Designing a minibinder for Hydrogenibacillus holo-[acyl-carrier-protein] synthase

The surface that this binder covers on Hydrogenibacillus holo-[acyl-carrier-protein] synthase is a largely hydrophobic sheet with an open strand edge and a polar, partly charged rim. The 83-residue minibinder lays two helices across the sheet and pairs its C-terminal strand with that edge. Every structure and binding outcome here comes from computation, with no experimental measurement behind it.

Target sequence: MIVGVGIDLVDQARLARLLERRPRFIERVLTPAERAALPAEGRRRLEFISGRFAAKEALAKAFGTGIGGRFSFQDISLLPGPGGRPAVRAEGDRLKAALGAPGDVRIHVAISHERSHTVAVAIVERWSSAPRLDIDMG

Starting binder sequence: DLEGLSEEEERRLFEEAEEELVEIFEELGFSKKEAQEIARAFLKALRKFFRNPKFSEEIEKDLKEYLQKRFGNKDVDVRVDAN

Predicted structure:
């Protein structure tokens, strides 16, 4: 069951200017694991940062609290995965506690880039771990 | 204020987003046809927001109503914003 949806748009030119003025922004937004995968320079670097920023903002909206409540930038990593879509990994205990068992809550993120814009959609779904109550034993 | 994209650039942005959304909805257990229908509803909201960011509340309401009708979940929350 889908319980939350967040959508975020990022202007890459504005982000690039922010990064020039505040280079520590990367450390605020990206986890150590994400920084290890960060492209060294160029368009791919900007898209990597923009994508993770947009995705984490979208995810915070999908949880309904924004950054700082139940969710911070450091609570999740979006790492390169097979097939192009980033793999989502919970970091630390705050988000793992909110997620419970792997079947309780699932996070899905879609990220798309074009020259000057990034769009991210985050979808949070909640699963029931209980057996079905309507089993008919005849 | 979002910078405008050419029509072709905008199409590529949202086509890529739609493809990823279809994959997500298939992972959620929908058929390909159903996943495409739901992804198109998301795409419509995304494009509307991209072109008219000041209507974020209307877009949130419309997508929320769609999801509530489609999935029967009264408690779904939808938030849309730009950075």
């Amino acid at each position: 069951m889908i319980v939350g949806v967040g959508i975020d748009l990022v202007d890459q030119a504005r982000l690039a200017r922010l990064l020039e003025r505040r280079p520590r922004f990367i450390e605020r937004v990206l986890t150590p694991a994400e920084r290890a995968a960060l492209p060294a320079e160029g368009r791919r670097r900007l898209e990597f940062i923009s994508g993770r920023f947009a995705a984490k903002e979208a995810l915070a909206k999908a949880f309904g609290t924004g950054i700082g409540g139940r969710f911070s930038f450091q609570d999740i990593s979006l790492l390169p995965g097979p097939g192009g879509r980033p793999a989502v990994r919970a970091e630390g205990d705050r988000l793992k506690a909110a997620l419970g068992a792997p079947g309780d809550v699932r996070i899905h993120v879609a990220i798309s880039h074009e020259r000057s814009h990034t769009v991210a959609v985050a979808i949070v779904e909640r699963w029931s771990s209980a057996p079905r109550l309507d089993i008919d034993m005849g | 204020d979002l910078e405008g994209l050419s029509e072709e650039e905008e199409r590529r942005l949202f086509e890529e987003a739609e493809e990823e959304l279809v994959e997500i909805f298939e992972e959620l257990g929908f058929s390909k046809k159903e996943a495409q229908e739901i992804a198109r509803a998301f795409l419509k909201a995304l494009r509307k927001f991209f072109r008219n960011p000041k209507f974020s509340e209307e877009i949130e309401k419309d997508l929320k109503e769609y999801l509530q009708k489609r999935f029967g979940n009264k408690d779904v929350d939808v938030r849309v914003d730009a950075n």

All swaps are in the binder. Each mutant is made from and compared with the baseline, meaning the best design so far.

What does F50G do in the second helix? It is predicted to be deleterious. Phenylalanine rests against target L9 and H117, whereas glycine only grazes L9. Removing the ring probably leaves this patch uncovered, and glycine may also loosen the helix.

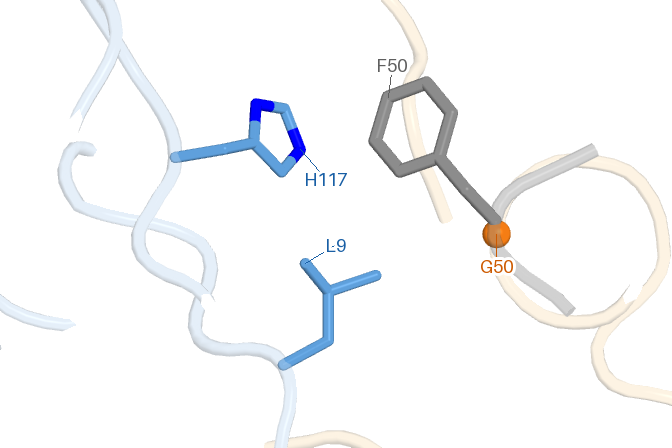
F50G beside target L9 and H117, with the old side chain gray, the new one orange and target residues blue. Throughout, dashed lines are the polar contacts of just the one model drawn; the discussion ignores those that don't recur across predictions.

How does L5Y fare in the N-terminal loop? It is predicted to be neutral. Leucine touches target E114 and H117, while tyrosine finds no lasting partner, and binder R12 loses its salt bridge to E114. These rim contacts appear dispensable. The starting design remains the baseline.

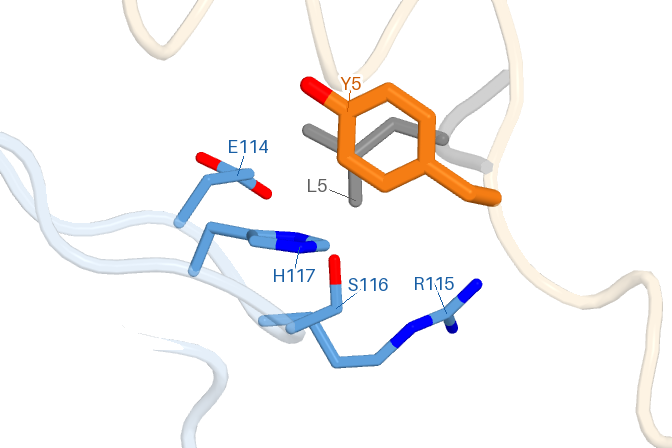
L5Y near target E114, R115, S116 and H117.

What follows from E16N in the first helix? Predicted affinity is higher, and this mutant becomes the baseline. Glutamate lies against target S112 and hydrogen-bonds to it, while asparagine merely brushes S112 and H113. The contacts do not explain the gain, though a neutral side chain may avoid the cost of partly burying a charge.

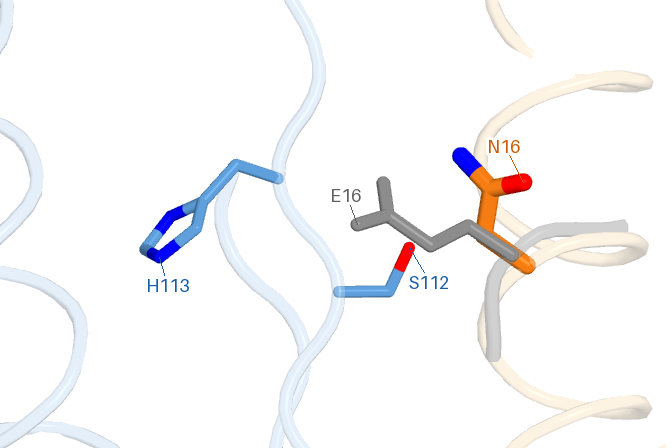
E16N beside target S112 and H113.

Where does F50P, in the second helix, rank? Far below the baseline. The ring that covers target L9 and H117 is gone, and the binder can no longer be placed reliably. Proline lacks a backbone NH and may distort the helix, which would explain a heavier penalty than glycine's.

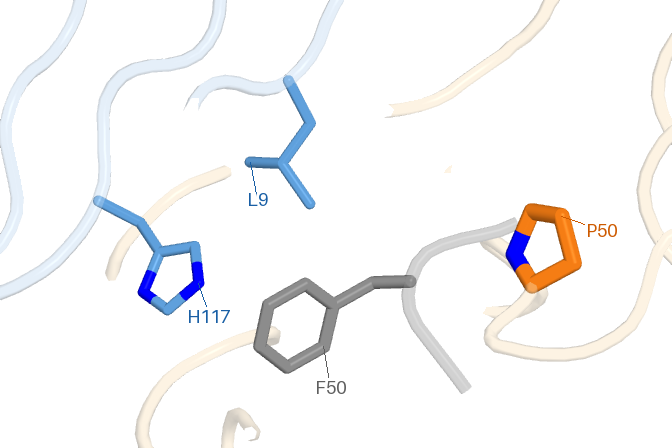
F50P with target L9 and H117.

What is the effect of D81E in the binder's strand? The swap is predicted to be neutral and is not kept. Glutamate retains the backbone pairing with target I7 and the contact with K61. It loses the pairing with target L9 but adds a backbone hydrogen bond to K61, perhaps an even trade.

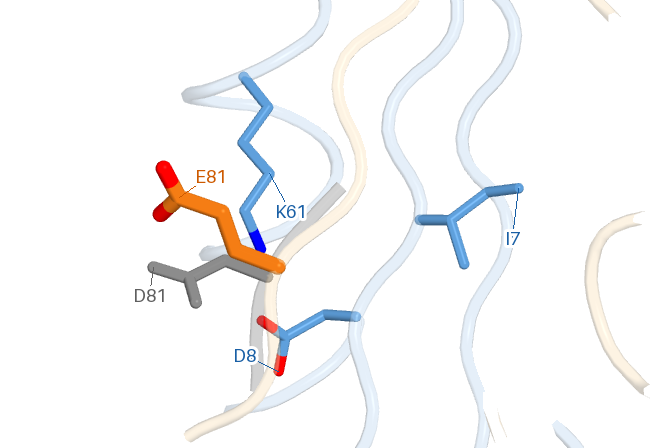
D81E near target I7, D8 and K61.

How does L46N, in the second helix, compare? It scores far below the baseline. Leucine nestles among target I7, V119 and V121, and with asparagine no dependable bound arrangement emerges. An amide probably suits this patch poorly because it must shed water without finding hydrogen-bond partners.

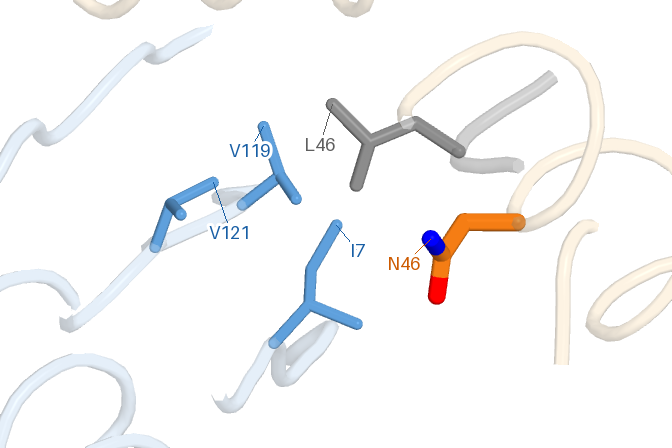
L46N with target I7, V119 and V121.

What happens with F49L, a turn further along that helix? It is predicted to be beneficial and joins E16N in the baseline. Both side chains contact target L9, but binder A82 now reaches L9 too, suggesting that the smaller leucine permits a closer fit. The gain comes although binder L5 leaves target H117 and binder N83 leaves target E57.

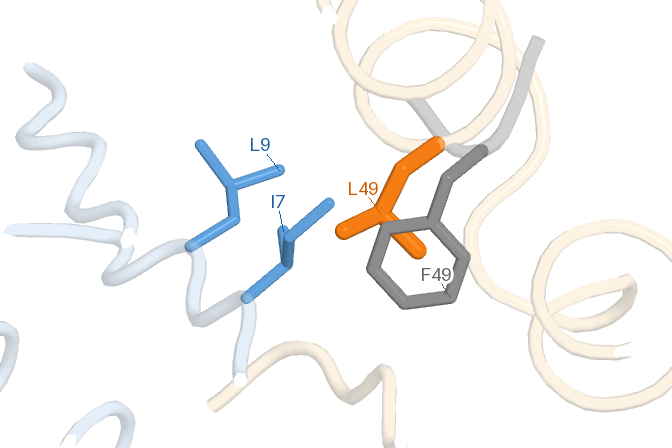
F49L beside target I7 and L9.

How does R79Q in the strand affect the ranking? It ranks about level, so the baseline stands. Glutamine preserves the backbone bonds to target V5 and I7 and the contact with K61, suggesting that arginine's charge is unnecessary. Elsewhere, binder E9 settles against target R115 and binder D81 loses touch with K61.

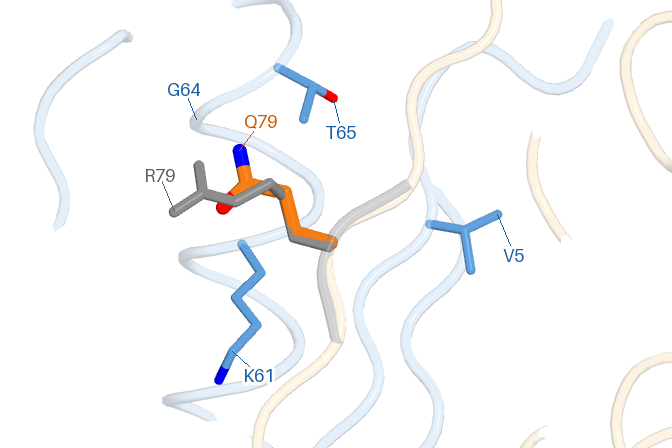
R79Q near target V5, K61, G64 and T65.

What comes of pairing L28Y in the first helix with L49F in the second? Predicted affinity is much lower. Tyrosine meets the same target residues as leucine: I2, H108 and E125. Phenylalanine still touches target L9, but binder A82 no longer does. Undoing F49L probably explains part of the loss, and tyrosine's bulk may add to it.

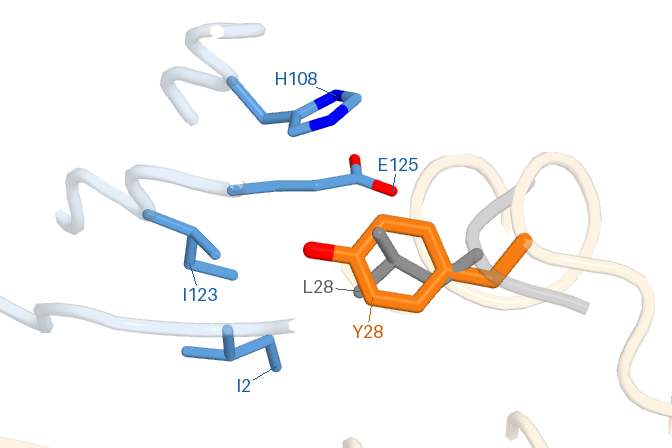
L28Y among target I2, H108, I123 and E125.

How do E9D and E20I fare together in the first helix? The pair is predicted to be neutral and is not kept. Aspartate retains the salt bridge to target R115 and stays near E114 without packing against it. Isoleucine extends its position's contact from target A110 to G84 and R85, and binder I24 also reaches R85. Lost contacts, from binder L5 and R12 to target E114 and from binder L21 to target A110, may offset these additions.

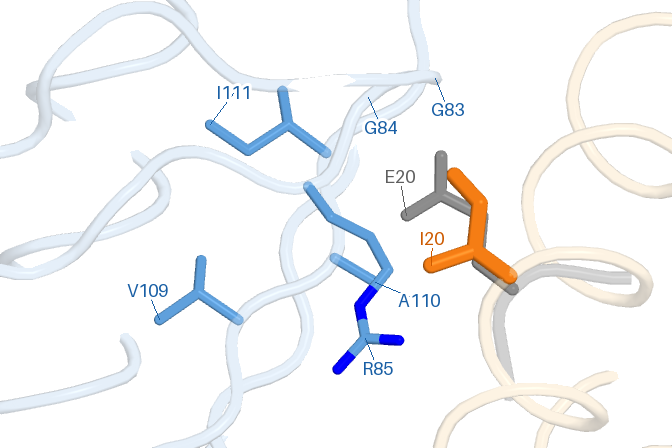
E20I near target G84, R85, A110 and I111.

What does I24F do in the first helix? The mutant is far inferior by the score. Isoleucine sits on target H108 and A110, and the ring additionally reaches V109 and I123. However, binder G4 and L13 lose backbone hydrogen bonds to target R115 and S112, respectively, and binder L5 leaves target E114. The added bulk plausibly levers the helix out of position.

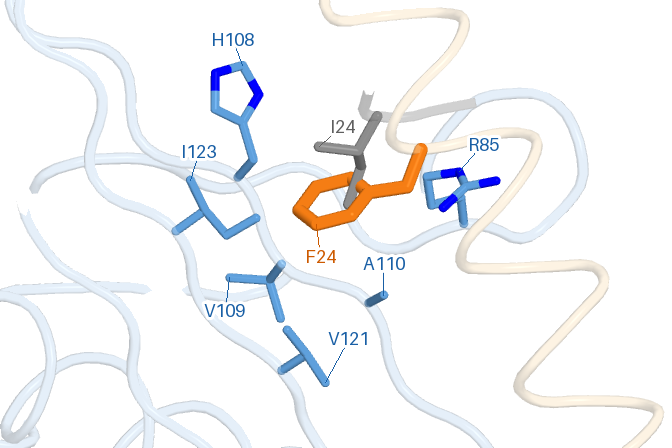
I24F among target H108, V109, A110 and I123.

Where does L13I, also in the first helix, rank? Lower than the baseline. Isoleucine keeps the backbone bond to target S112 and the packing along S112, H113, E114 and V119, and adds H117. Yet binder G4 and L5 lose their holds on target R115 and E114. Branching next to the backbone may fit this helical site less well.

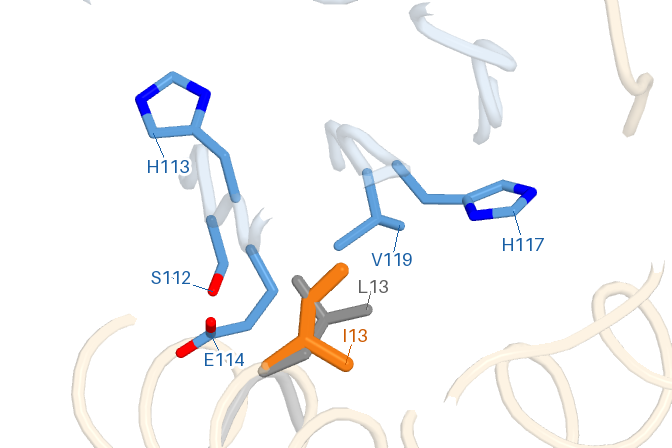
L13I beside target S112, H113, E114, H117 and V119.

And what of L13H at the same position? It ranks far lower. Histidine hydrogen-bonds to the backbone of target H113 and touches E114, but gives up S112 and V119. The binder shifts: its G4 and L5 lose their rim contacts, its F50 meets target E114, and its P53 meets target L9. A polar ring seems a poor substitute for leucine's hydrophobic anchoring.

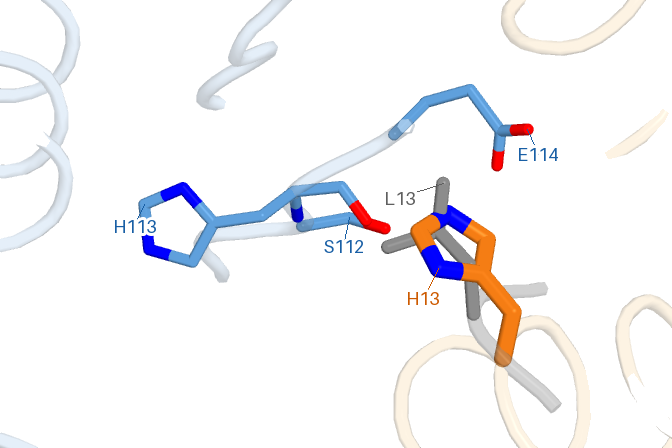
L13H near target S112, H113 and E114, with the old binder overlaid on the new pose.

What results from E9R in the first helix plus V80Y in the strand? The combination is predicted to be strongly deleterious. Arginine still contacts target E114, but the salt bridge to R115 becomes a meeting of positive charges. Tyrosine, like valine, lies on target I7, while binder F42 loses target I123 and the rim contacts of binder G4 and L5 disappear. Repulsion, crowding or both could be responsible.

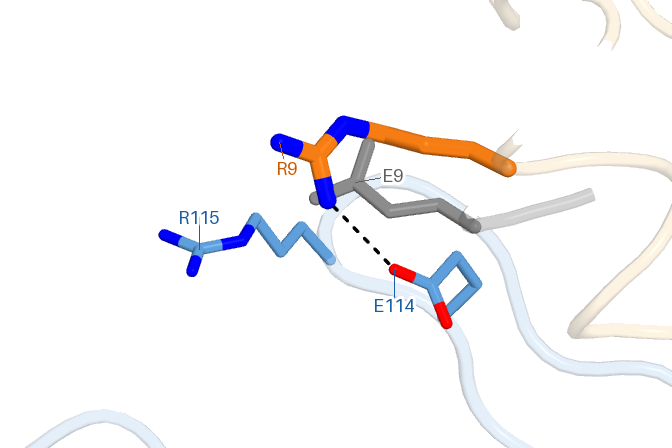
E9R beside target E114 and R115.

How does A82L, near the end of the strand, compare? It scores below the baseline. Both residues touch target L9. Binder L5 and N83 regain target H117 and E57, respectively, while binder F42 loses target I123. This partly reverses the changes seen with F49L, so the larger side chain may disturb the fit around L9.

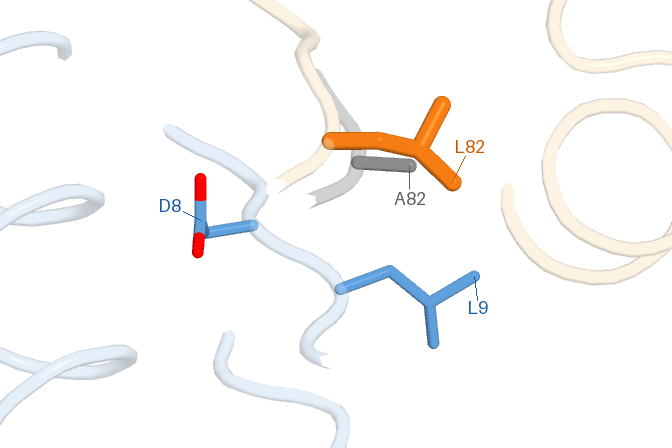
A82L beside target D8 and L9.

What do L5T in the loop and E27L in the first helix do together? Predicted affinity is about the same, and neither is kept. Threonine gives up the contact with target E114, and leucine loses glutamate's faint contact with target R85 and H108. Binder G4 also releases target R115, and binder F42 releases target I123. Both swapped positions appear peripheral.

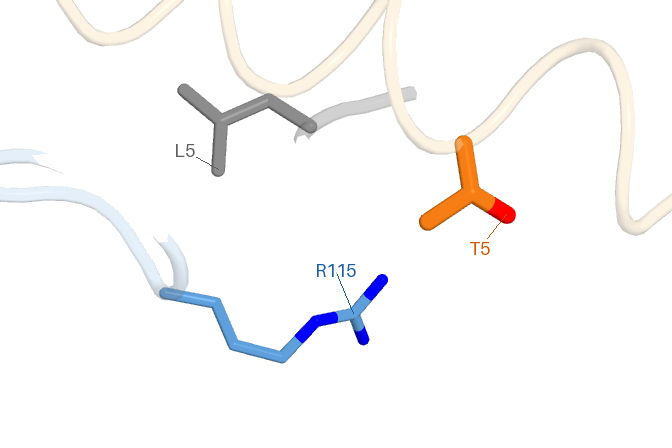
L5T near target R115, with the old binder overlaid on the new pose.

How does L21F fare in the first helix? It scores far below the baseline. Leucine and phenylalanine both lie against target A110 and V121, so the contacts alone do not account for the drop. The space between helix and sheet may simply be too tight for a rigid ring.

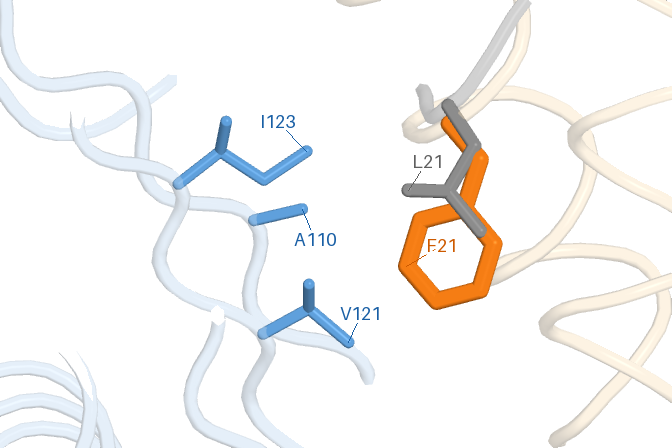
L21F among target A110, V121 and I123.

What if L5Y in the loop is combined with E27D in the first helix? This mutant is predicted to be neutral, leaving the baseline unchanged. Binder position 5 moves from target E114 to S116, aspartate has no persistent partner where glutamate grazes target R85 and H108, and binder G4 loses its bond to target R115. The result supports the view that these rim positions are tolerant.

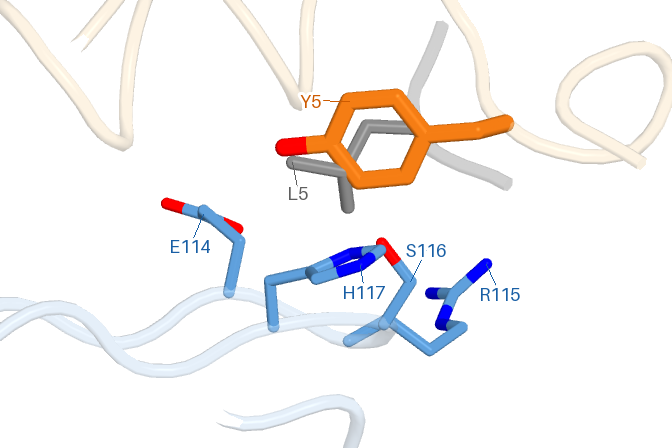
L5Y near target E114, R115, S116 and H117.

What comes of L46M in the second helix together with N83S at the C terminus? The pair is predicted to be beneficial, and both swaps enter the baseline. Methionine keeps target I7 and V119 but gives up V121. Serine preserves the hydrogen bond to target D8 and the backbone pairing with L9, loses the pairing with D11, and gains a backbone hydrogen bond to R14 and a contact with F53. Binder F14, F25 and F42 newly reach target V119, I2 and I7, respectively, while binder I24 leaves target A110, binder F42 leaves target I123, and binder N73 loses its hydrogen bond to target I2. A flexible hydrophobic side chain may let the helices settle onto the sheet, and a smaller terminal residue may tuck in more closely, but neither swap can be credited alone.

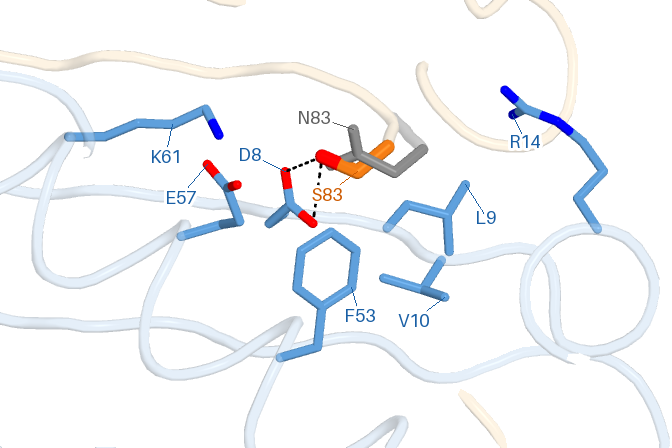
N83S near target D8, L9, R14 and F53.

This last mutant is the best design overall. It carries E16N, L46M, F49L and N83S, ranks far higher than the starting design, and has a confidently predicted interface.

Final binder sequence: DLEGLSEEEERRLFENAEEELVEIFEELGFSKKEAQEIARAFLKAMRKLFRNPKFSEEIEKDLKEYLQKRFGNKDVDVRVDAS

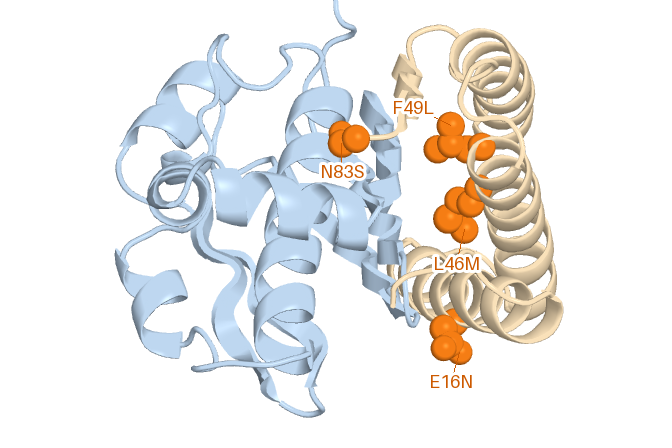
The final complex, with the target pale blue, the binder pale orange and the side chains that differ from the start as orange spheres.

The predictions favor a binder that pairs its strand with the target's open edge and covers the sheet with well-sized hydrophobic side chains. Binder positions 77, 79, 81 and 83 supply backbone bonds to target V3, V5, I7 and L9, and the polar swaps tried along this stretch are tolerated. In the first helix, the favored residues are leucine at 13 against target S112 to E114 and V119, leucine at 21 over A110 and V121, and isoleucine at 24 beside H108. In the second, they are a nonpolar leucine or methionine at 46 over target I7 and V119, with leucine at 49 and phenylalanine at 50 around target L9, where a small alanine at binder position 82 completes the fit.

At the rim, the predictions prefer asparagine to glutamate at binder position 16, accept either acidic residue at 9 opposite target R115, and allow variety at 5 and 27. They disfavor aromatic bulk at 21 and 24, polar side chains at 13 and 46, isoleucine at 13, glycine or proline at 50, and leucine at 82. Tyrosine at 28 or 80 and arginine at 9 are also suspect, though each appears only alongside another swap.